# Reworking a Nanobody Against a Bacterial Phosphohydrolase

The target is a phosphohydrolase from bacteria, and the binder is a nanobody; residues are numbered sequentially along each chain.

Target sequence: MADAALSISCGKHGSRVAAVVCCHHLANAGRPAGFVENSEDPSDLQAWCDTCEQVYLAQGGKTEEFRKFNNMTIVCDLCYIALKSHHSLR
Starting binder sequence: EVQLQASGGGFVQPGGSLRLSCAASGATFSNYIMGWFRQAPGKEREFVSAINTGYSNFHYYADSVKGRFTISRDNSKNTVYLQMNSLRAEDTATYYCAWLYGVRPKRDIEYWGQGTQVTVSS

In silico complex, binder last:
Amino acid sequence: MADAALSISCGKHGSRVAAVVCCHHLANAGRPAGFVENSEDPSDLQAWCDTCEQVYLAQGGKTEEFRKFNNMTIVCDLCYIALKSHHSLR
Amino acid sequence: EVQLQASGGGFVQPGGSLRLSCAASGATFSNYIMGWFRQAPGKEREFVSAINTGYSNFHYYADSVKGRFTISRDNSKNTVYLQMNSLRAEDTATYYCAWLYGVRPKRDIEYWGQGTQVTVSS
Repeated sequence: MADAALSISCGKHGSRVAAVVCCHHLANAGRPAGFVENSEDPSDLQAWCDTCEQVYLAQGGKTEEFRKFNNMTIVCDLCYIALKSHHSLR
Repeated sequence: EVQLQASGGGFVQPGGSLRLSCAASGATFSNYIMGWFRQAPGKEREFVSAINTGYSNFHYYADSVKGRFTISRDNSKNTVYLQMNSLRAEDTATYYCAWLYGVRPKRDIEYWGQGTQVTVSS
């Protein structure tokens, strides 16, 4: 059986595929925070901001301290695409 | 280490209700996904429901339980609940809770709880 991402009910987009961002992507809606996609599978929509990447590298992985800082946030795939566009700006 | 204790199973007639609990210990119960899975004899373990109780308010239900099961949590007790209403014989299974950091129910499971038996029979 394929290990597909869960479905989510998005208030804006209805029933969609779930995606993962960091809490900083939603908290900082005005200023781009960077968008580091952290899976090699293009169907696997998960990313975090530049600061989360720095913490990840400094901690050597998904430690408890990283998880508290990253504080994963679930959005739908269409929200993910919009966040990617916004947070990838320079 | 995260440890998960599932409880609340039992015997019930069709149409009845049960409430399962999964208590977590060993880490802060914050921005994780807690999921319920079930396995009937001779069948593969299947995903039932999940909840994220951090910043985003995420709830998921498999189609087979949607409208009948409700997942919830109590952060003060680090506990997730599965309210199972309108139970059917097909809901008979061992129910397991799991702790996920991600949205993929096989890849992202990091810890499993012990099972609790639910039997729906006349």

Every structure here, and every effect on binding, was computed rather than measured.

## 1. Pro105 to Thr

What Pro105 to Thr produced, where the target is concerned, was weaker predicted binding. Pro105 sits in CDR3, where it packed against the target's Leu6. The model gave no reliable placement for the replacement. Threonine is more polar than proline, which may suit a greasy neighbor like Leu6 less well. The starting design remained the working design.

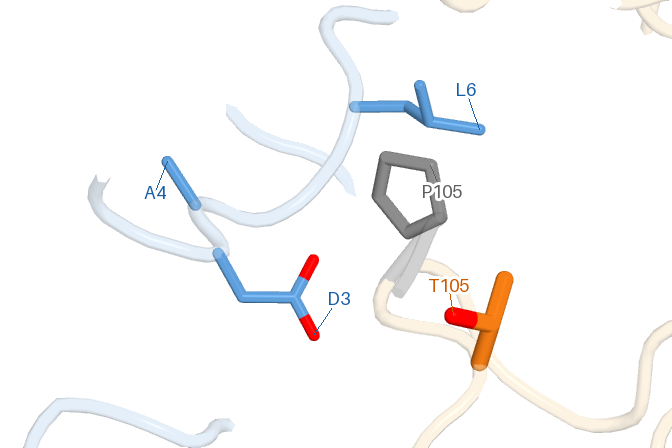
Pro105 to Thr, with the old side chain in gray, the new one in orange and target residues Asp3, Ala4 and Leu6 in blue. In every panel, a dashed line is a polar contact in that particular model; some don't hold up in repeat predictions, and the text doesn't count them.

## 2. Tyr101 to Phe and Arg107 to Ile

When Tyr101 to Phe and Arg107 to Ile were put into the binder together, computed affinity for the target fell sharply. Both residues are in CDR3. Tyr101 had packed on the target's Arg67 and Met72 and hydrogen-bonded to Asn70; Arg107 had formed a salt bridge with Asp44, while its backbone bonded to Asp3. The new contacts could not be modelled with confidence. Phenylalanine lacks tyrosine's hydroxyl and isoleucine carries no charge, so both losses may have counted, but the round cannot separate them. The working design was unchanged.

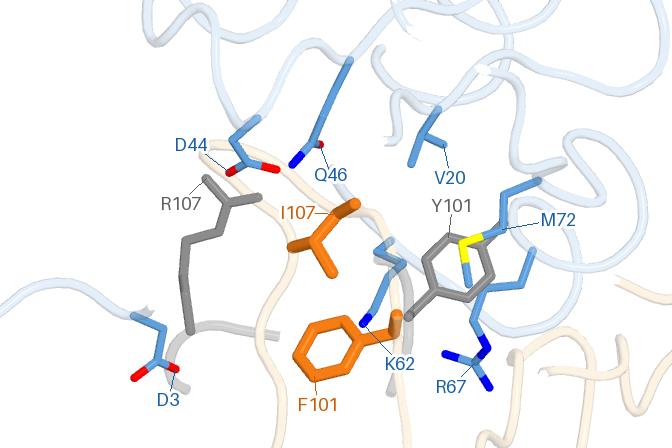
Tyr101 to Phe and Arg107 to Ile, near target residues Asp3, Val20, Asp44, Gln46, Lys62, Arg67 and Met72.

## 3. Phe29 to Trp and Arg107 to Lys

So here's the deal with the variant carrying Phe29 to Trp and Arg107 to Lys: it was predicted to bind the target better. In CDR1, Phe29 had made no steady contact, whereas Trp29 packed on the target's Glu64 and Arg67. In CDR3, Lys107 kept both the salt bridge with Asp44 and the backbone hydrogen bond to Asp3. Phe58 in CDR2 lost its packing on Ile74. The larger aromatic side chain at 29 plausibly helped, though the two substitutions were not tested apart. This variant became the working design.

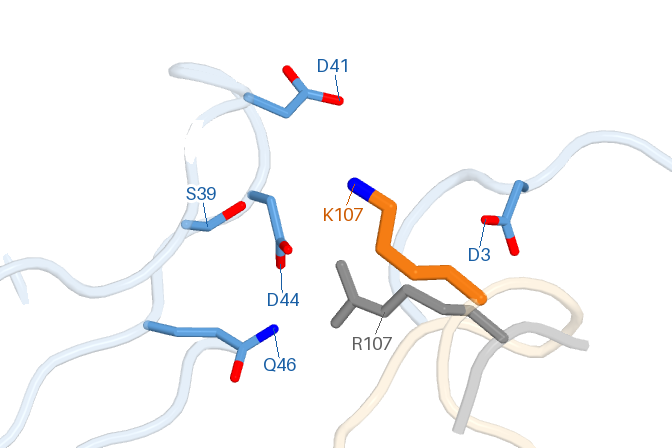
Arg107 to Lys, near target residues Asp3, Ser39, Asp41, Asp44 and Gln46.

## 4. Phe58 to Trp and Tyr101 to Ile

Status of Phe58 to Trp with Tyr101 to Ile: predicted affinity greatly diminished versus the working design. Phe58, in CDR2, had packed on the target's Ile8, and Tyr101 had kept its contacts with Arg67, Met72 and Asn70. Neither new side chain could be placed dependably. Isoleucine cannot supply a side-chain hydrogen bond to Asn70, which may be part of the cost; the share owed to tryptophan is unknown. The pair was not carried forward.

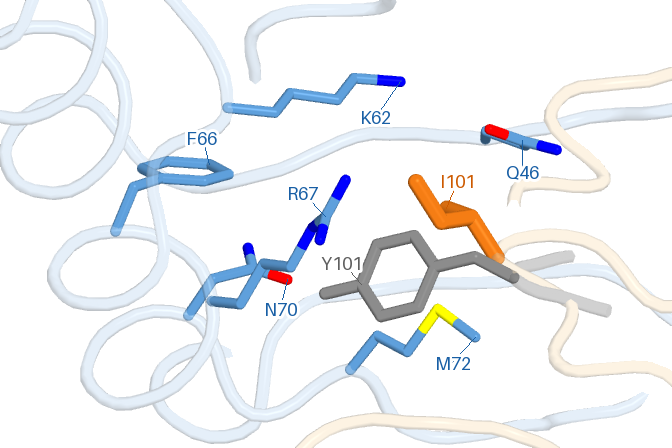
Tyr101 to Ile, near target residues Gln46, Lys62, Phe66, Arg67, Asn70 and Met72.

## 5. Arg104 to Thr

Versus the working design, the Arg104 to Thr variant was, by prediction, much the weaker binder. This CDR3 arginine had been busy: its side chain hydrogen-bonded to the backbone of the target's Asp3 and Ser43 and to the Ser43 side chain, formed a salt bridge with Asp44, and packed on Asp3, Ala5 and Asp44. The threonine's own contacts were too uncertain to read. As the only substitution, it carries the whole predicted loss, probably because threonine is short and uncharged. Arg104 stayed.

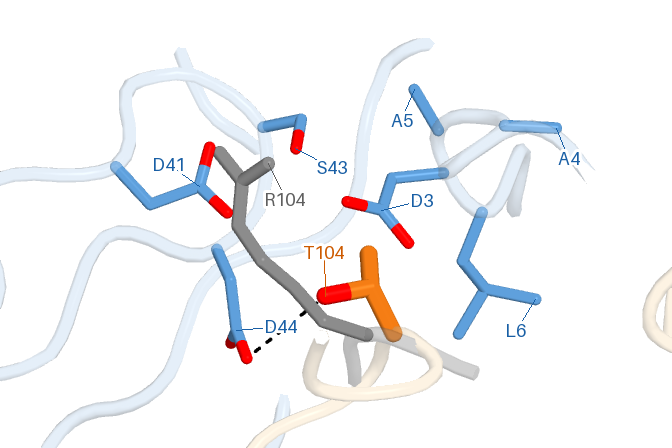
Arg104 to Thr, near target residues Asp3, Ala4, Ala5, Leu6, Asp41, Ser43 and Asp44.

## 6. Asn57 to Tyr and Phe58 to Pro

In the variant with Asn57 to Tyr and Phe58 to Pro, predicted recognition of the target was far poorer than in the working design. Both positions are in CDR2. Residue 57 had no steady target contact before or after. Phe58 had packed on the target's Ile8, and Pro58 did not. Elsewhere, Lys106 lost a side-chain hydrogen bond to the backbone of Met1. Losing a large aromatic group beside Ile8 may explain some of the drop, but the paired substitutions leave that open. The working design stood.

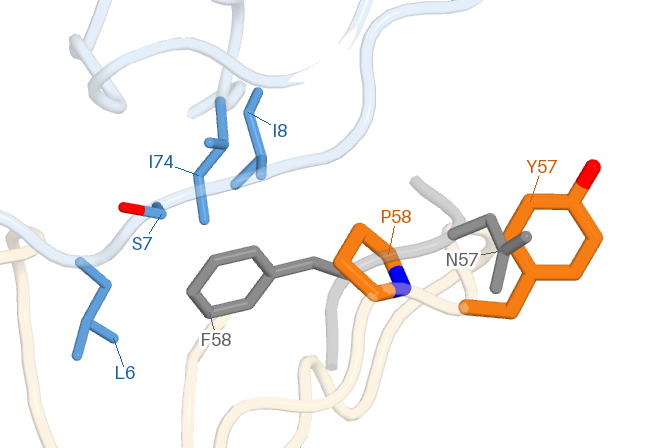
Asn57 to Tyr and Phe58 to Pro, near target residues Leu6, Ser7, Ile8 and Ile74.

## 7. Ser30 to Phe and Tyr101 to Ile

What Ser30 to Phe and Tyr101 to Ile produced, where the target is concerned, was far weaker predicted binding. Ser30, in CDR1, had only brushed the target's Asn71. Tyr101 still packed on Arg67 and Met72 and hydrogen-bonded to Asn70. The model did not settle on contacts for either replacement. As in round 4, isoleucine's lack of a hydrogen-bonding side chain is a plausible factor, with the effect of Phe30 unresolved. Neither substitution was kept.

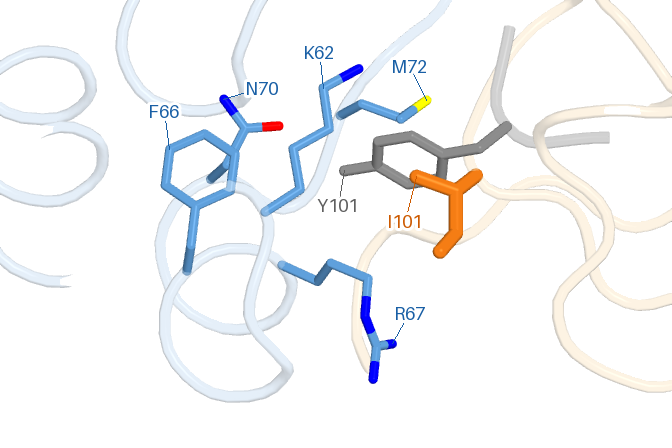
Tyr101 to Ile, near target residues Lys62, Phe66, Arg67, Asn70 and Met72.

## 8. Asn31 to Arg and Lys107 to Gly

When Asn31 to Arg and Lys107 to Gly were put into the binder, predicted affinity for the target fell heavily. Asn31, in CDR1, had packed on and hydrogen-bonded to the target's Asn71. Lys107 had held its salt bridge with Asp44 and its backbone bond to Asp3. No trustworthy contacts emerged for the new residues. Glycine has no side chain with which to pair with Asp44, a likely but unisolated part of the loss. The working design carried on unaltered.

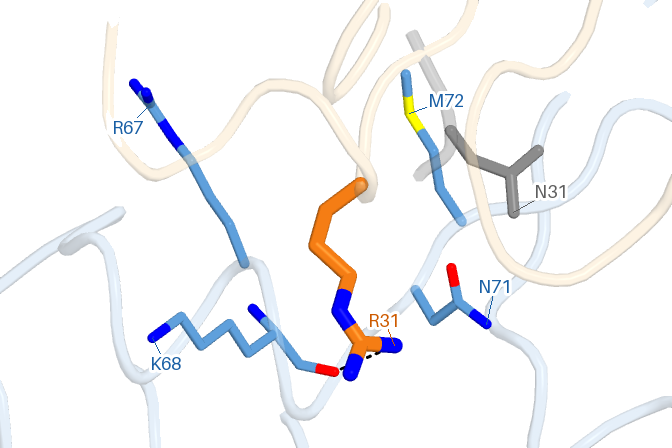
Asn31 to Arg, near target residues Arg67, Lys68, Asn71 and Met72.

## 9. Val103 to Ile

So here's the deal with the Val103 to Ile variant: it was predicted to bind the target much worse. Val103, in CDR3, had packed among the target's Ala5, Ala18, Val20 and Ile74, while its backbone paired with that of Leu6. The isoleucine's position was left unclear. Both side chains are nonpolar, so the slightly larger size of isoleucine is the likelier problem, perhaps because space there is tight. Val103 was retained.

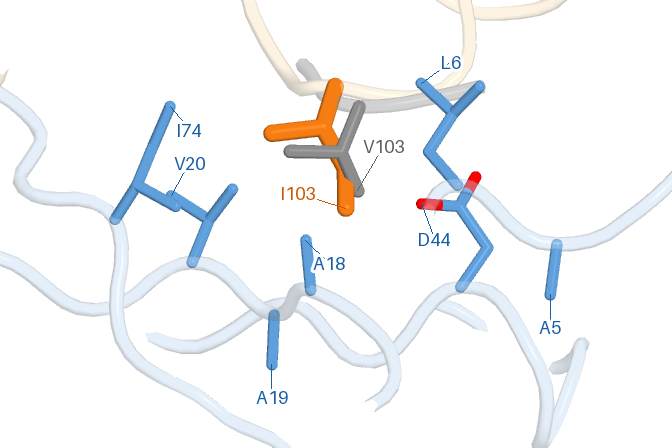
Val103 to Ile, near target residues Ala5, Leu6, Ala18, Ala19, Val20, Asp44 and Ile74.

## 10. Asn31 to Thr

Status of Asn31 to Thr: predicted affinity improved over the working design. Asn31 had packed on and hydrogen-bonded to the target's Asn71; Thr31 instead packed on Arg67 and Lys68. New side-chain hydrogen bonds appeared elsewhere: Asn52 to the backbone of Met72, Ser56 to Asn71, and Asp63 to Ser9. The smaller threonine may have let the surrounding residues settle into these contacts. It was the sole substitution, so the predicted gain belongs to it, and the variant became the working design.

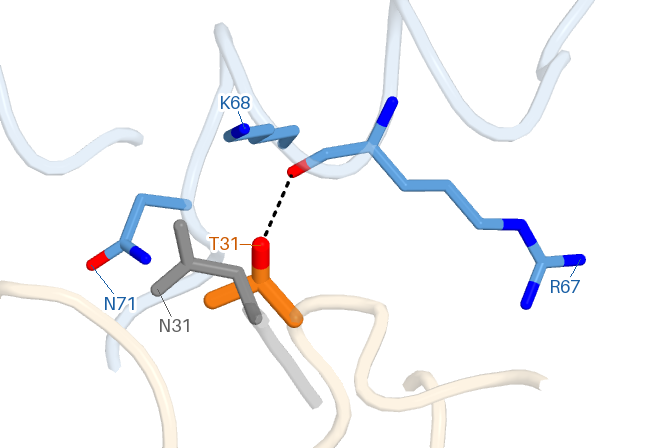
Asn31 to Thr, near target residues Arg67, Lys68 and Asn71.

## 11. Ile33 to Thr and Gly102 to Pro

Versus the working design, the variant with Ile33 to Thr and Gly102 to Pro was, by prediction, much the weaker binder. Ile33, in CDR1, had packed on the target's Met72 and Ile74. Gly102, in CDR3, lay lightly against Val20 and Met72. Neither replacement had a dependable modelled position. Threonine is more polar than isoleucine, a possible mismatch with those nonpolar neighbors, but proline's part cannot be ruled out. The working design was kept.

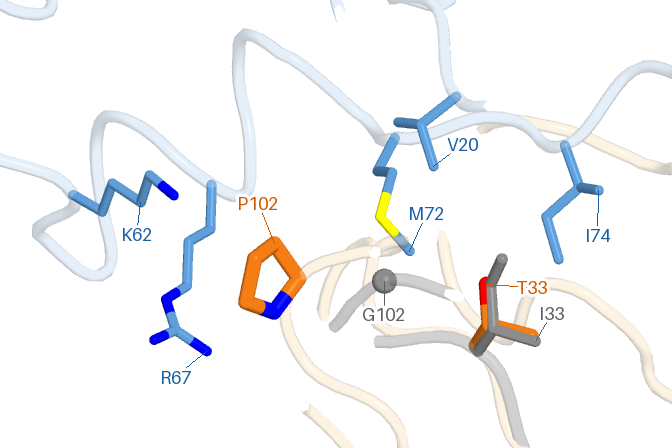
Ile33 to Thr and Gly102 to Pro, near target residues Val20, Lys62, Arg67, Met72 and Ile74.

## 12. Gly102 to Leu and Arg104 to Lys

In the variant with Gly102 to Leu and Arg104 to Lys, predicted recognition of the target was far poorer than in the working design. Gly102 had lightly touched the target's Val20 and Met72. Arg104 had hydrogen-bonded to the backbone of Asp3 and Ser43 and packed on Asp3, Ala5 and Asp44. The replacements' contacts could not be resolved. Lysine keeps the positive charge, so charge alone did not rescue the pair; leucine's added bulk at 102 is one possible cause. Both substitutions were dropped.

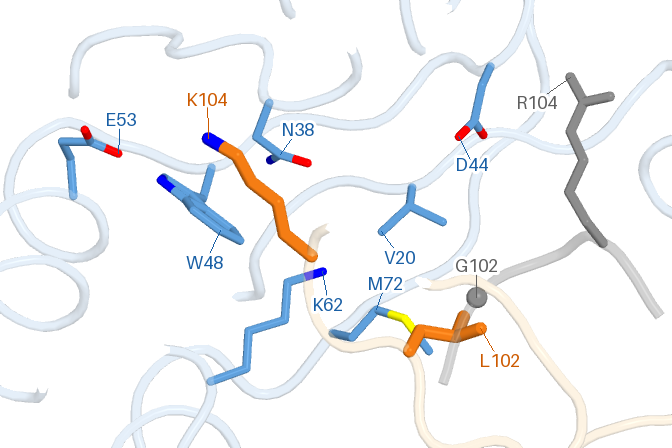
Gly102 to Leu and Arg104 to Lys, near target residues Val20, Asn38, Asp44, Trp48, Glu53, Lys62 and Met72.

## 13. Thr28 to Val and Lys106 to Leu

What Thr28 to Val and Lys106 to Leu produced, where the target is concerned, was weaker predicted binding. In CDR1, Thr28 had grazed the target's Glu64, while Val28 packed on Lys68. In CDR3, Leu106 kept the backbone hydrogen bond to Asp3 and the packing there, adding Met1. The whole pose shifted: Phe58 gained packing on Ile8 and Ile74, and Tyr60 on Leu6, but Phe37 lost Leu6, Phe47 lost Ile8, and Asn52 lost its bond to Met72's backbone. These mixed changes don't clearly explain the result. The working design remained in place.

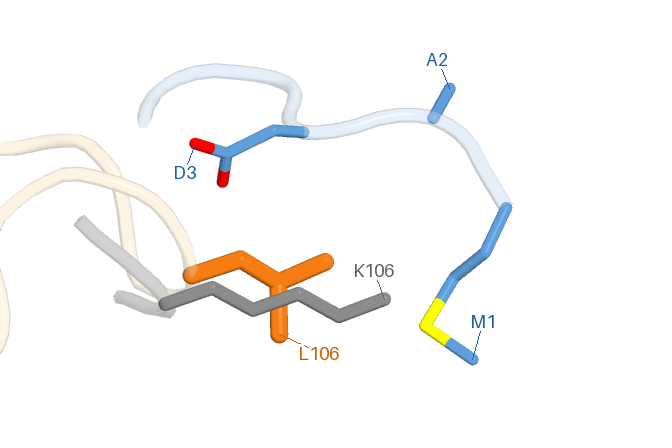
Lys106 to Leu, near target residues Met1, Ala2 and Asp3.

## 14. Ile33 to Val and Tyr55 to Asn

When Ile33 to Val and Tyr55 to Asn were put into the binder, predicted affinity for the target rose. Val33 still packed on the target's Met72 but no longer on Ile74. Tyr55, in CDR2, had lightly touched Lys68 and Asn71, and Asn55 made no steady contact. Elsewhere, Thr28 gained a hydrogen bond to Glu64, and Tyr101 gained packing on Lys62. Those gains may outweigh the small losses, though the contacts don't show which substitution mattered. This variant became the working design.

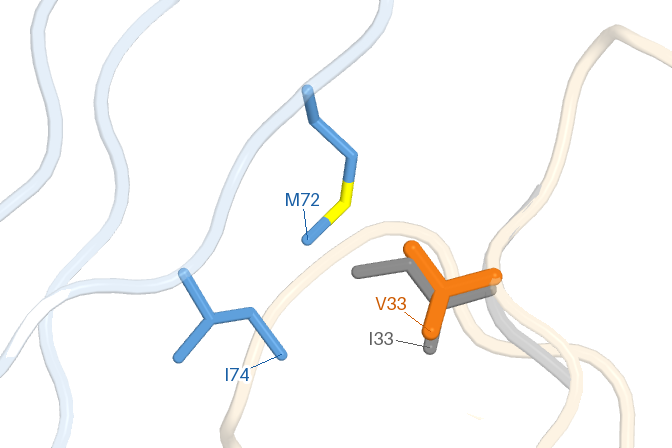
Ile33 to Val, near target residues Met72 and Ile74.

## 15. Tyr32 to Asp and Tyr101 to Arg

So here's the deal with the variant carrying Tyr32 to Asp and Tyr101 to Arg: it was predicted to bind the target much worse. Tyr32, in CDR1, had barely met the target's Arg67. Tyr101 had packed on Lys62, Arg67 and Met72 and hydrogen-bonded to Asn70. The new side chains had no settled placement. Arginine at 101 would bring positive charge near Lys62 and Arg67, a likely source of repulsion, although Asp32 was changed too. The working design was untouched.

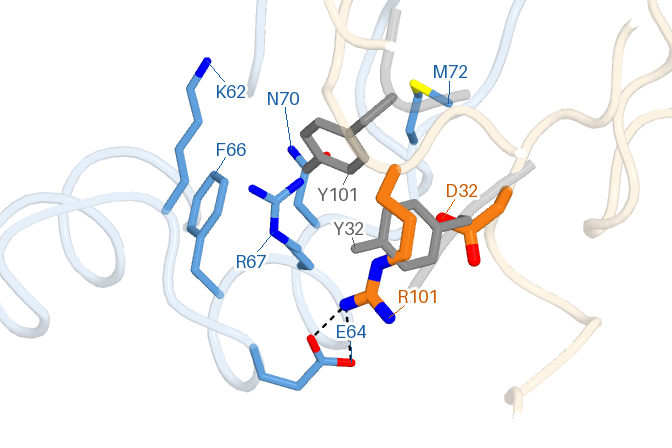
Tyr32 to Asp and Tyr101 to Arg, near target residues Lys62, Glu64, Phe66, Arg67, Asn70 and Met72.

## 16. Ser56 to Pro and Gly102 to Arg

Status of Ser56 to Pro with Gly102 to Arg: predicted affinity greatly diminished versus the working design. Ser56, in CDR2, had hydrogen-bonded to the target's Asn71, and Gly102 had rested lightly near Val20 and Met72. The model offered no firm contacts for either newcomer. Proline's side chain cannot make that hydrogen bond, and arginine is far bulkier than glycine; either could be responsible. The working design from round 14 was kept.

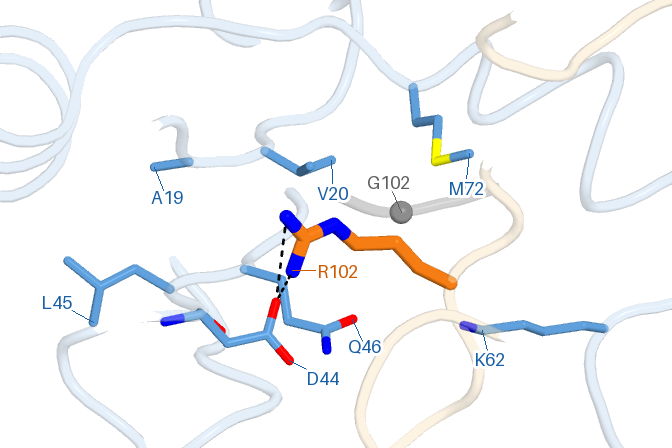
Gly102 to Arg, near target residues Ala19, Val20, Asp44, Leu45, Gln46, Lys62 and Met72.

## The final design

The best design overall was the round 14 variant, predicted to bind far better than the start. It carries Trp29, Thr31, Val33, Asn55 and Lys107.

Final binder sequence: EVQLQASGGGFVQPGGSLRLSCAASGATWSTYVMGWFRQAPGKEREFVSAINTGNSNFHYYADSVKGRFTISRDNSKNTVYLQMNSLRAEDTATYYCAWLYGVRPKKDIEYWGQGTQVTVSS

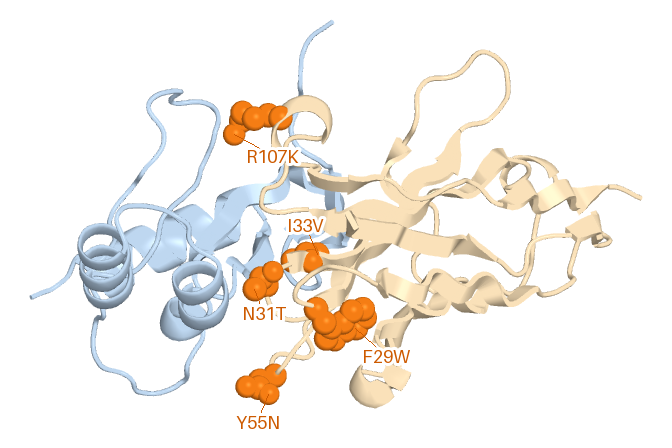
The whole final complex, with the target in pale blue, the binder in pale orange and the side chains that differ from the start as orange spheres.

## What this target wants from a binder

The predictions favor a CDR3 that carries most of the interface. Position 104 wants arginine, which reaches the target's Asp3, Ser43 and Asp44: threonine alone was costly, and lysine failed in a pair. Position 103 wants valine, since even isoleucine was predicted to be much worse. Position 101 favors tyrosine, which combines packing on Lys62, Arg67 and Met72 with a hydrogen bond to Asn70; phenylalanine, isoleucine and arginine all did badly, though always alongside another change.

Position 107 favors a positive side chain facing Asp44. Arginine and lysine both made that salt bridge, while isoleucine and glycine appeared only in losing pairs. Glycine looks preferable at 102, where proline, leucine and arginine also lost in pairs. Proline at 105 was favored over threonine beside Leu6.

In CDR1, threonine at 31 has the clearest support, having been tested alone. Tryptophan at 29 and valine at 33 came with winning pairs, so their own shares are uncertain. In CDR2, phenylalanine at 58 is the safer choice over tryptophan or proline, again with the doubt that paired changes bring.

What to avoid, then, is trimming or neutralizing the side chains that face Asp44, adding bulk at 103 and probably at 102, and giving up tyrosine at 101.